The target is a YCII-related domain-containing protein from Bacillota.

Target sequence, possibly a single domain of the protein: MILYAAILKTIDPKKDAEILDVHKAYLQKYIDEGKIFAKGPFTDHSGGLVIYKVDSYEEAKKLAENDPAVLEKSRTLTLKEWRSNIE

Starting nanobody, numbered sequentially along the chain: QLQLVESGGGLVQAGGSMRLSCAASRNIRFAAVGWHRQAPGKQRELVAKILFPITDYADSVKGRFTISRDNTKNTVYLQMNSLKVEDTAVYYCAARFFKENAEYWGQGTQVTVSS

Structure prediction before any mutation:
Amino acid sequence: MILYAAILKTIDPKKDAEILDVHKAYLQKYIDEGKIFAKGPFTDHSGGLVIYKVDSYEEAKKLAENDPAVLEKSRTLTLKEWRSNIE
Amino acid sequence: QLQLVESGGGLVQAGGSMRLSCAASRNIRFAAVGWHRQAPGKQRELVAKILFPITDYADSVKGRFTISRDNTKNTVYLQMNSLKVEDTAVYYCAARFFKENAEYWGQGTQVTVSS
Repeated sequence: MILYAAILKTIDPKKDAEILDVHKAYLQKYIDEGKIFAKGPFTDHSGGLVIYKVDSYEEAKKLAENDPAVLEKSRTLTLKEWRSNIE
Repeated sequence: QLQLVESGGGLVQAGGSMRLSCAASRNIRFAAVGWHRQAPGKQRELVAKILFPITDYADSVKGRFTISRDNTKNTVYLQMNSLKVEDTAVYYCAARFFKENAEYWGQGTQVTVSS
């Protein structure tokens, strides 16, 4: 199955802490809509990973770029199309 | 200790447009902000809300109303288009912060839509 990996690297920890609840609420909305397959922070506290389950790179890019952490520049975004072995 | 002041209400003909403003006394960039309305004899109802960057609307106003925010002015707007007589109500701005257990309300602004 094709998934989309959004790799988020924290570059402004103070701002990241300020918006963390807004960031989590954003992700929860798209979890509830079935558009996030998995997500979580990296254990080294460098950032997090969000795996989008959507129909195109363009849709994944729109969702990932509209993440409050990306819009507010507390984290950088690297987005990769991922050919997974899942299903 | 957040003050919210609504403005922009008044009388408008059906089919017309109006923009409401909610000015905040401090930064509301990361607050959940909503517009509510209460018509005479009715319960107060949520009309639109914004939790950056997501907006949500009541079904009765979808496609006609738009909530937006200007963070440089600590102001949230409600653009109301294609107004109907049933949109007549007092409109209230409300805000809630994640780290606080308080919900803040403005005093309201009257919107009257005449046929």

All structures and binding effects described here are computed, and none has been measured.

## Mutant 1: R29→F and I54→T

In the mutant carrying R29→F and I54→T, the predicted interaction with the target is greatly weakened. In the parent, here the starting nanobody, R29 of CDR1 forms a salt bridge with target E72 despite lying near target K15, and I54 of CDR2 rests against target Y26 and K29. The mutant cannot be docked reliably. Losing the charge or shrinking the nonpolar contact could each be responsible.

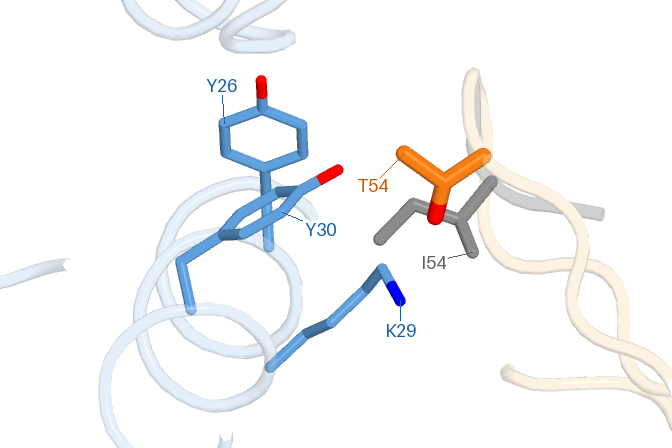
I54→T beside target Y26, K29 and Y30, with the old side chain gray, the new one orange and target residues blue. The close-ups each come from a single predicted structure, whose polar contacts are dashed; the text counts only contacts that most of the models share.

## Mutant 2: I54→L and F98→R

With I54→L and F98→R, the binder is expected to bind far less tightly. Leucine moves the branch point of the side chain facing target Y26 and K29, while arginine replaces a CDR3 ring that lies on target D21 and V22. Arginine might in principle pair with that aspartate, but no dependable binding mode emerges to show either mutation's effect.

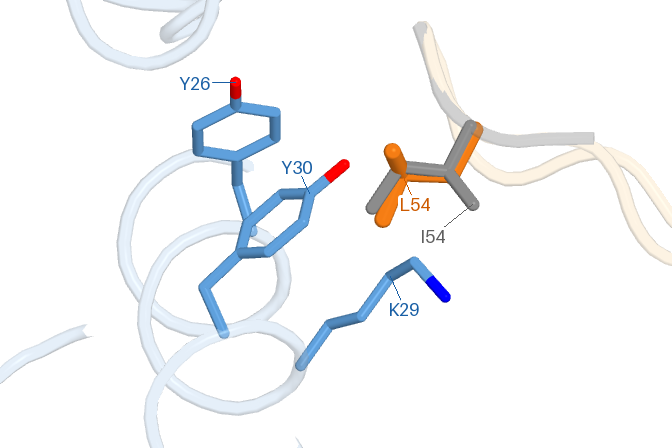
I54→L with target Y26, K29 and Y30.

## Mutant 3: F30→G

The F30→G mutant looks like a wash in the predictions. F30 of CDR1 covers target I19, V22 and E72, whereas glycine only grazes E18 and V22. Binder F52 leaves target P68, F98 leaves V22, and K99 loses its salt bridge to D21. New polar contacts may compensate: binder N27 hydrogen-bonds to target E18, and binder R69 pairs with target E72. The parent is retained.

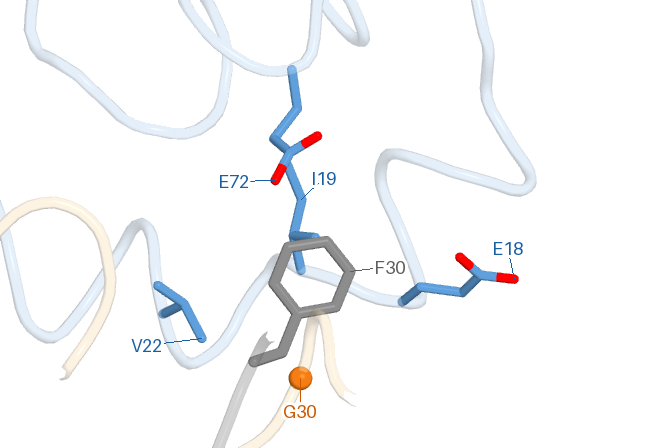
F30→G with target E18, I19, V22 and E72.

## Mutant 4: I54→D

Computed binding strength for I54→D is lower than for the parent. A small carboxylate replaces the hydrocarbon lying against target Y26 and K29, and the binder's placement becomes uncertain. Aspartate is costly to strip of water, and in this parent a nearby lysine apparently does not repay that cost.

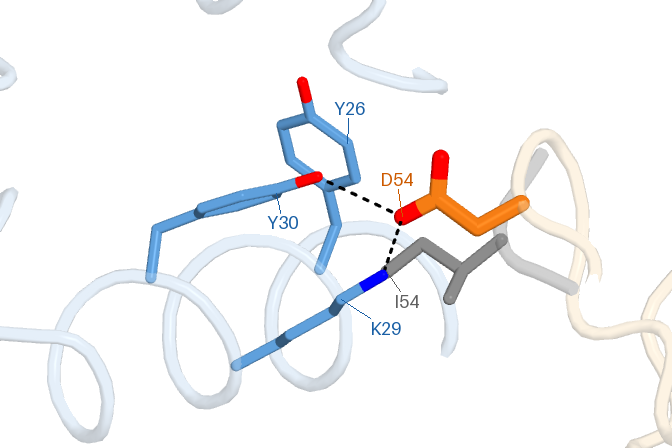
I54→D with target Y26, K29 and Y30.

## Mutant 5: F98→P

For F98→P, the model gives severely impaired binding. Proline removes the aromatic surface that meets target D21 and V22, and it also restricts the CDR3 backbone. Either could matter in this parent, but there is no trustworthy complex from which to judge.

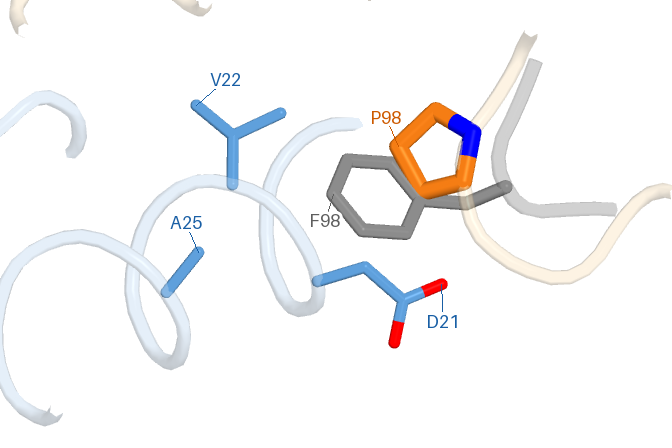
F98→P, overlaid on the parent's pose, with target D21, V22 and A25.

## Mutant 6: F30→Y and I54→D

In the mutant combining F30→Y and I54→D, the predicted interaction is strengthened. Binder Y30 lies against target E18, I19 and V22 and adds hydrogen bonds to K15 and E72, as suits a hydroxyl-bearing ring on a nonpolar patch with a charged rim. Binder D54 keeps contact with target Y26, forms a salt bridge with K29, and hydrogen-bonds to target Y30 and N66. Binder D56 also pairs with target K29 and binder P53 reaches N66, although the bridge from binder K99 to target D21 is lost.

Since I54→D alone is unfavorable, the tyrosine may either outweigh it or help seat it. The double mutant becomes the parent.

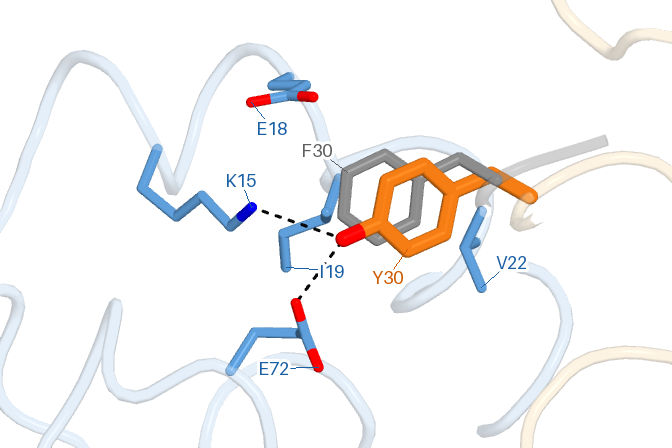
F30→Y with target K15, E18, I19, V22 and E72.

## Mutant 7: D56→L

With D56→L, the binder is expected to hold the target much more weakly. Leucine cannot sustain the salt bridge from this CDR2 position to target K29, and no well-defined complex results. The parent's arrangement seems to rely on negative charge beside that lysine.

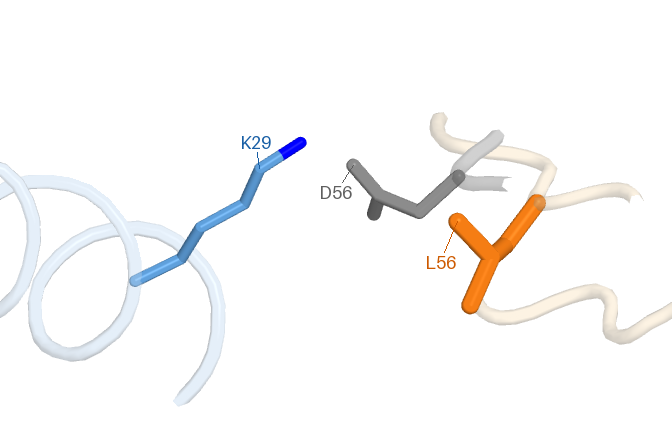
D56→L with target K29.

## Mutant 8: P53→I

As modelled, the P53→I mutant looks like an improvement. P53 of CDR2 touches target Y26, N66, P68 and L71, whereas isoleucine settles against K62 and N66, and the whole binder shifts. Binder Y30 exchanges target K15 and E18 for P68, which binder F52 vacates. Binder R29 gains target L71, and binder L51 gains target K29.

A freer backbone and a branched nonpolar side chain may let the loop fit the helices better. This mutant is the new parent.

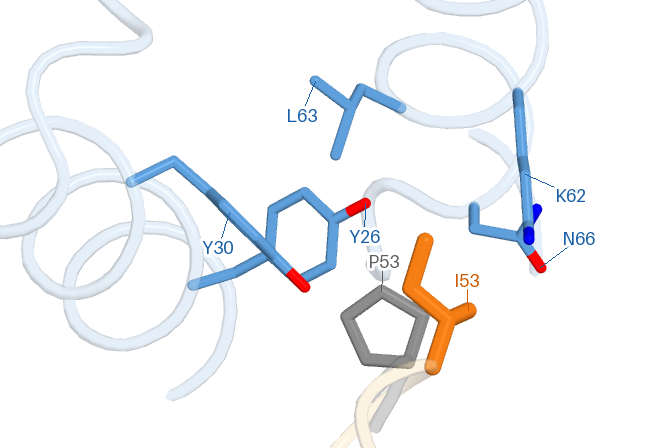
P53→I, with the old binder overlaid on the new pose, near target Y26, Y30, K62, L63 and N66.

## Mutant 9: F52→W

Predicted binding strength for F52→W is far below the parent's. F52 of CDR2 now sits on target A25, Y26 and K29. Tryptophan instead meets target Y26, P68, L71 and E72 and hydrogen-bonds to the N66 backbone. The binder moves, giving up the contacts just gained by its R29, Y30 and L51. The larger ring probably disrupts the parent's fit, a loss that restoring the binder's D56 salt bridge does not offset.

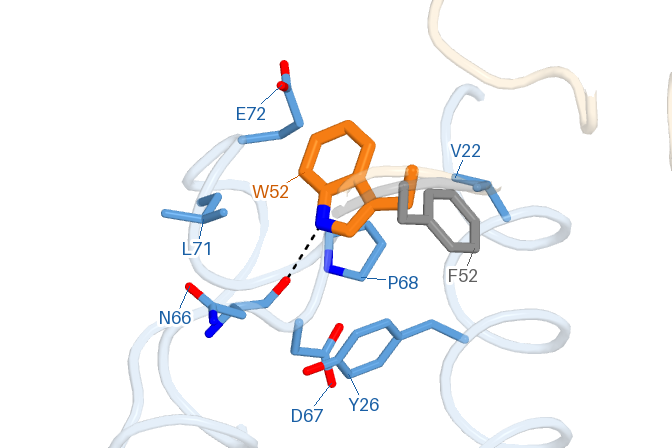
F52→W, with the old binder overlaid on the new pose, near target Y26, N66, P68, L71 and E72.

## Mutant 10: F52→I

The calculation for F52→I shows sharply impaired binding. A smaller, branched side chain replaces the flat ring on target A25, Y26 and K29, and the binder finds no convincing position. Hydrophobicity alone seems insufficient here, and the tryptophan result likewise suggests that size and shape count.

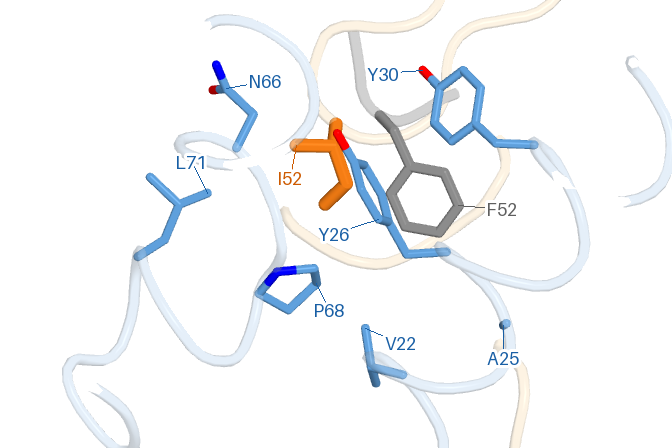
F52→I with target V22, A25, Y26, Y30, N66, P68 and L71.

## Mutant 11: F98→P

In the F98→P mutant of the current parent, the modelled interaction is strengthened. Phenylalanine touches target D21 and A25, proline keeps only A25, and binder R29 leaves target L71. These contacts do not explain the gain, though proline may stiffen CDR3 in a useful shape.

The same mutation is strongly unfavorable in the starting nanobody, so its effect evidently depends on the intervening mutations, perhaps through the shifted pose. It is carried forward.

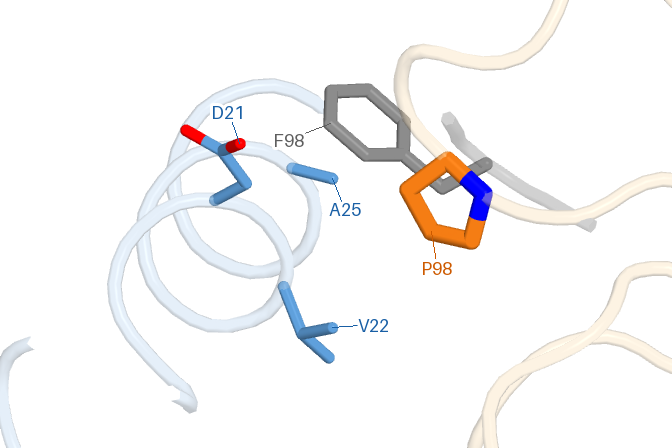
F98→P with target D21, V22 and A25.

## Mutant 12: Y30→A and K99→R

With Y30→A and K99→R, much looser binding is expected. Binder Y30 spans target I19, V22, P68 and E72 and hydrogen-bonds to E72, while alanine merely brushes A25. In CDR3, K99 forms a salt bridge with target D21, but arginine finds no lasting partner despite its equal charge. Binder P98 loses target A25, and binder R29 leans onto target V22 and E72. Both mutations remove contacts, so their shares cannot be separated.

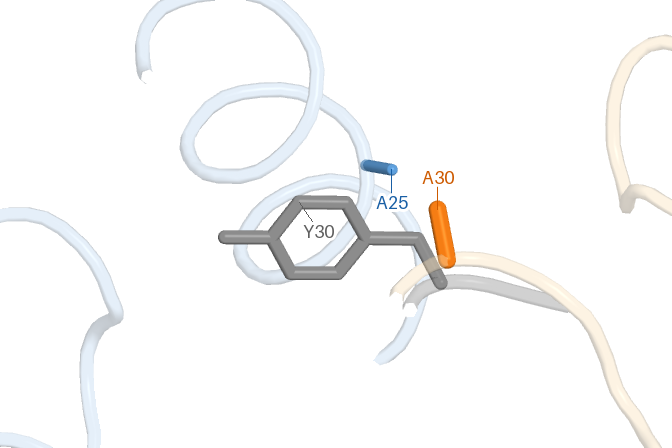
Y30→A, with the old binder overlaid on the new pose, near target A25.

## Mutant 13: P98→K

Modelled binding strength for P98→K is lower than for the parent. Proline rests on target A25, which lysine hardly reaches. Binder R29 regains target L71, but binder K99 no longer packs against target D21. The added charge finds no acidic partner, and a flexible side chain may support this loop less well than a compact ring.

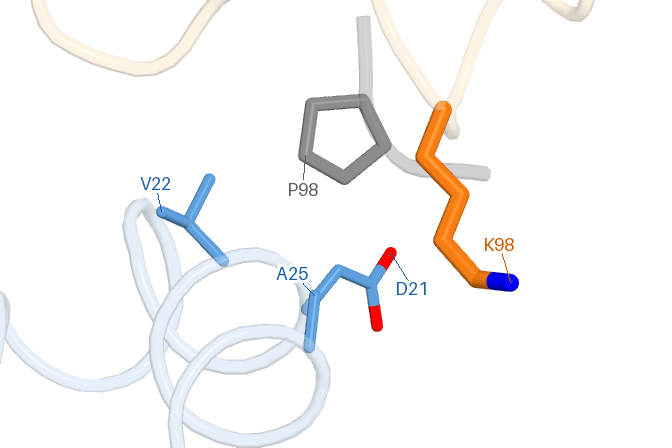
P98→K with target D21, V22 and A25.

## Mutant 14: R29→Y

For R29→Y, the model reports greatly impaired binding. Tyrosine touches target L71 and hydrogen-bonds to the N66 backbone, but the salt bridge with target E72 disappears and binder Y30 slips off target I19. The new contacts appear to be a poor exchange for the charge pair and a well-seated neighbor.

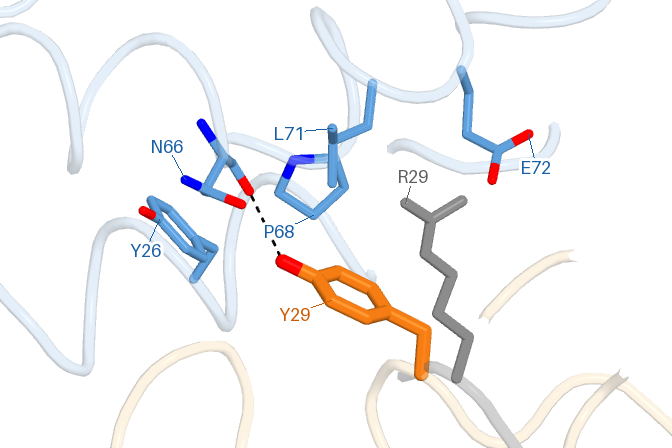
R29→Y with target Y26, N66, P68, L71 and E72.

## Mutant 15: L51→I

In the L51→I mutant, the computed interaction is much weakened. L51 of CDR2 lies against target K29, whose long aliphatic stem offers a nonpolar surface. Isoleucine has the same volume but branches nearer the backbone, which might disturb the loop. The mutant complex is too uncertain to confirm this.

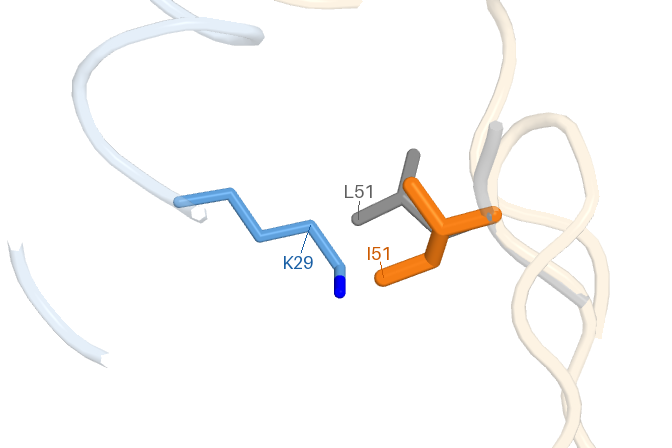
L51→I, overlaid on the parent's pose, with target K29.

## Mutant 16: Y30→F and D54→I

With Y30→F and D54→I, the binder is expected to bind far less tightly. These reversions remove the hydroxyl available to target E72 and the carboxylate that pairs with target K29 and hydrogen-bonds to target Y30. No reliable pose remains. Together, these polar groups seem worth more than relief from any repulsion between binder D54 and nearby target E33.

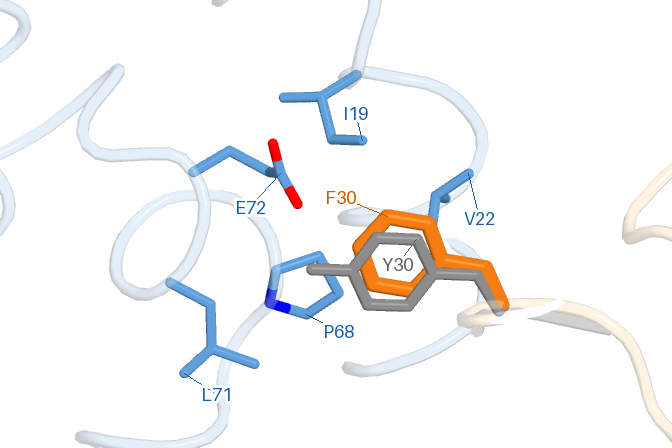
Y30→F, overlaid on the parent's pose, with target I19, V22, P68, L71 and E72.

## Mutant 17: R29→S and Y30→V

The mutant with R29→S and Y30→V looks like a large step backward in the predictions. Serine gives up the salt bridge with target E72 and only skims V22. Valine contacts target V22 and A25 but lacks the tyrosine's reach to I19, P68 and E72. Binder P98 and K99 also lose packing, which suggests that trimming these CDR1 side chains unsettles CDR3 as well.

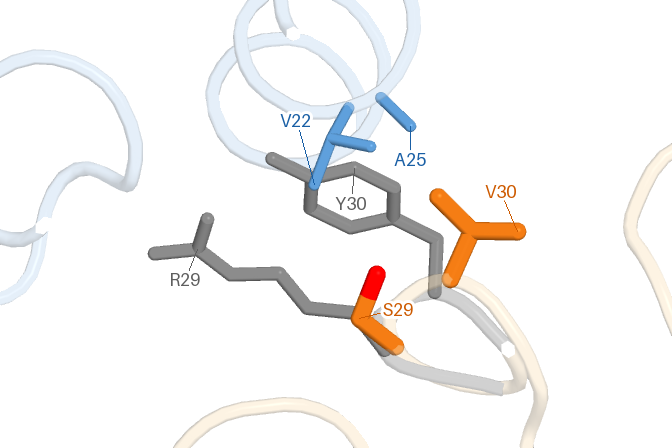
Y30→V and R29→S, with the old binder overlaid on the new pose, near target V22 and A25.

## Mutant 18: F52→L

Predicted binding strength for F52→L is far lower than for the parent. Leucine abandons target A25, Y26 and K29 for V22 and P68. As the binder moves, its Y30 turns from target P68 to K15 and E18, its L51 trades K29 for V22, and its I53 loses K62. Like tryptophan and isoleucine, leucine seems unable to reproduce the fit of the phenyl ring.

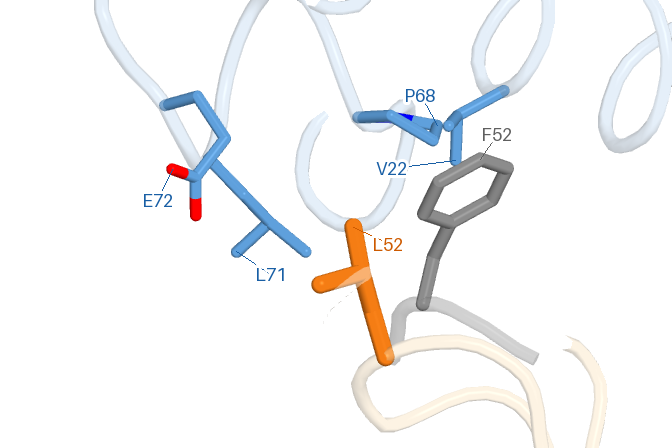
F52→L, with the old binder overlaid on the new pose, near target V22, P68, L71 and E72.

## What the predictions favor

The best design is mutant 11, which carries F30→Y, P53→I, I54→D and F98→P. It is predicted to bind far better than the starting nanobody, with moderate confidence in its interface.

Final sequence: QLQLVESGGGLVQAGGSMRLSCAASRNIRYAAVGWHRQAPGKQRELVAKILFIDTDYADSVKGRFTISRDNTKNTVYLQMNSLKVEDTAVYYCAARFPKENAEYWGQGTQVTVSS

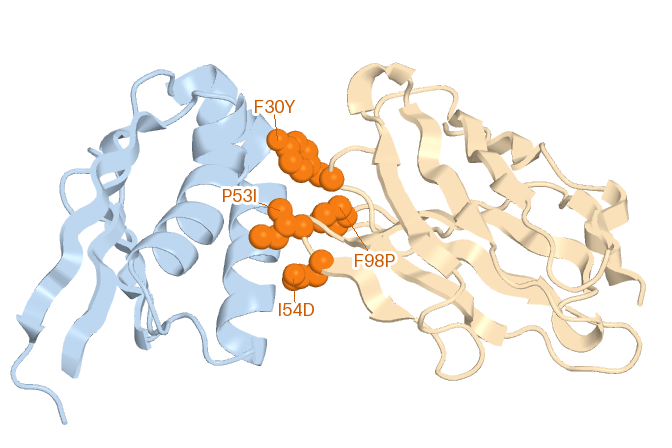
The final complex, with the target pale blue, the binder pale orange and side chains that differ from the start as orange spheres.

On this helical surface, the predictions favor closely fitted nonpolar contacts bordered by complementary charges. In CDR1, they favor arginine at 29 to pair with target E72, and tyrosine at 30 to cover target I19, V22 and P68 while hydrogen-bonding to E72. In CDR2, they favor leucine at 51 against target K29, phenylalanine at 52 on A25, Y26 and K29, and isoleucine at 53 against K62 and N66. Aspartate at 54, when accompanied by the binder's tyrosine, engages target K29 and Y30. In CDR3, proline at 98 suits target A25 once the other mutations are present, and lysine at 99 pairs with target D21.

The predictions disfavor resizing the ring at binder position 52, moving the branch at 51, removing the charge at 29, or stripping the polar groups from 30 and 54 together. They also caution against judging a mutation in only one parent, since aspartate at 54 and proline at 98 each weaken predicted binding in the starting nanobody, yet both belong to the best design.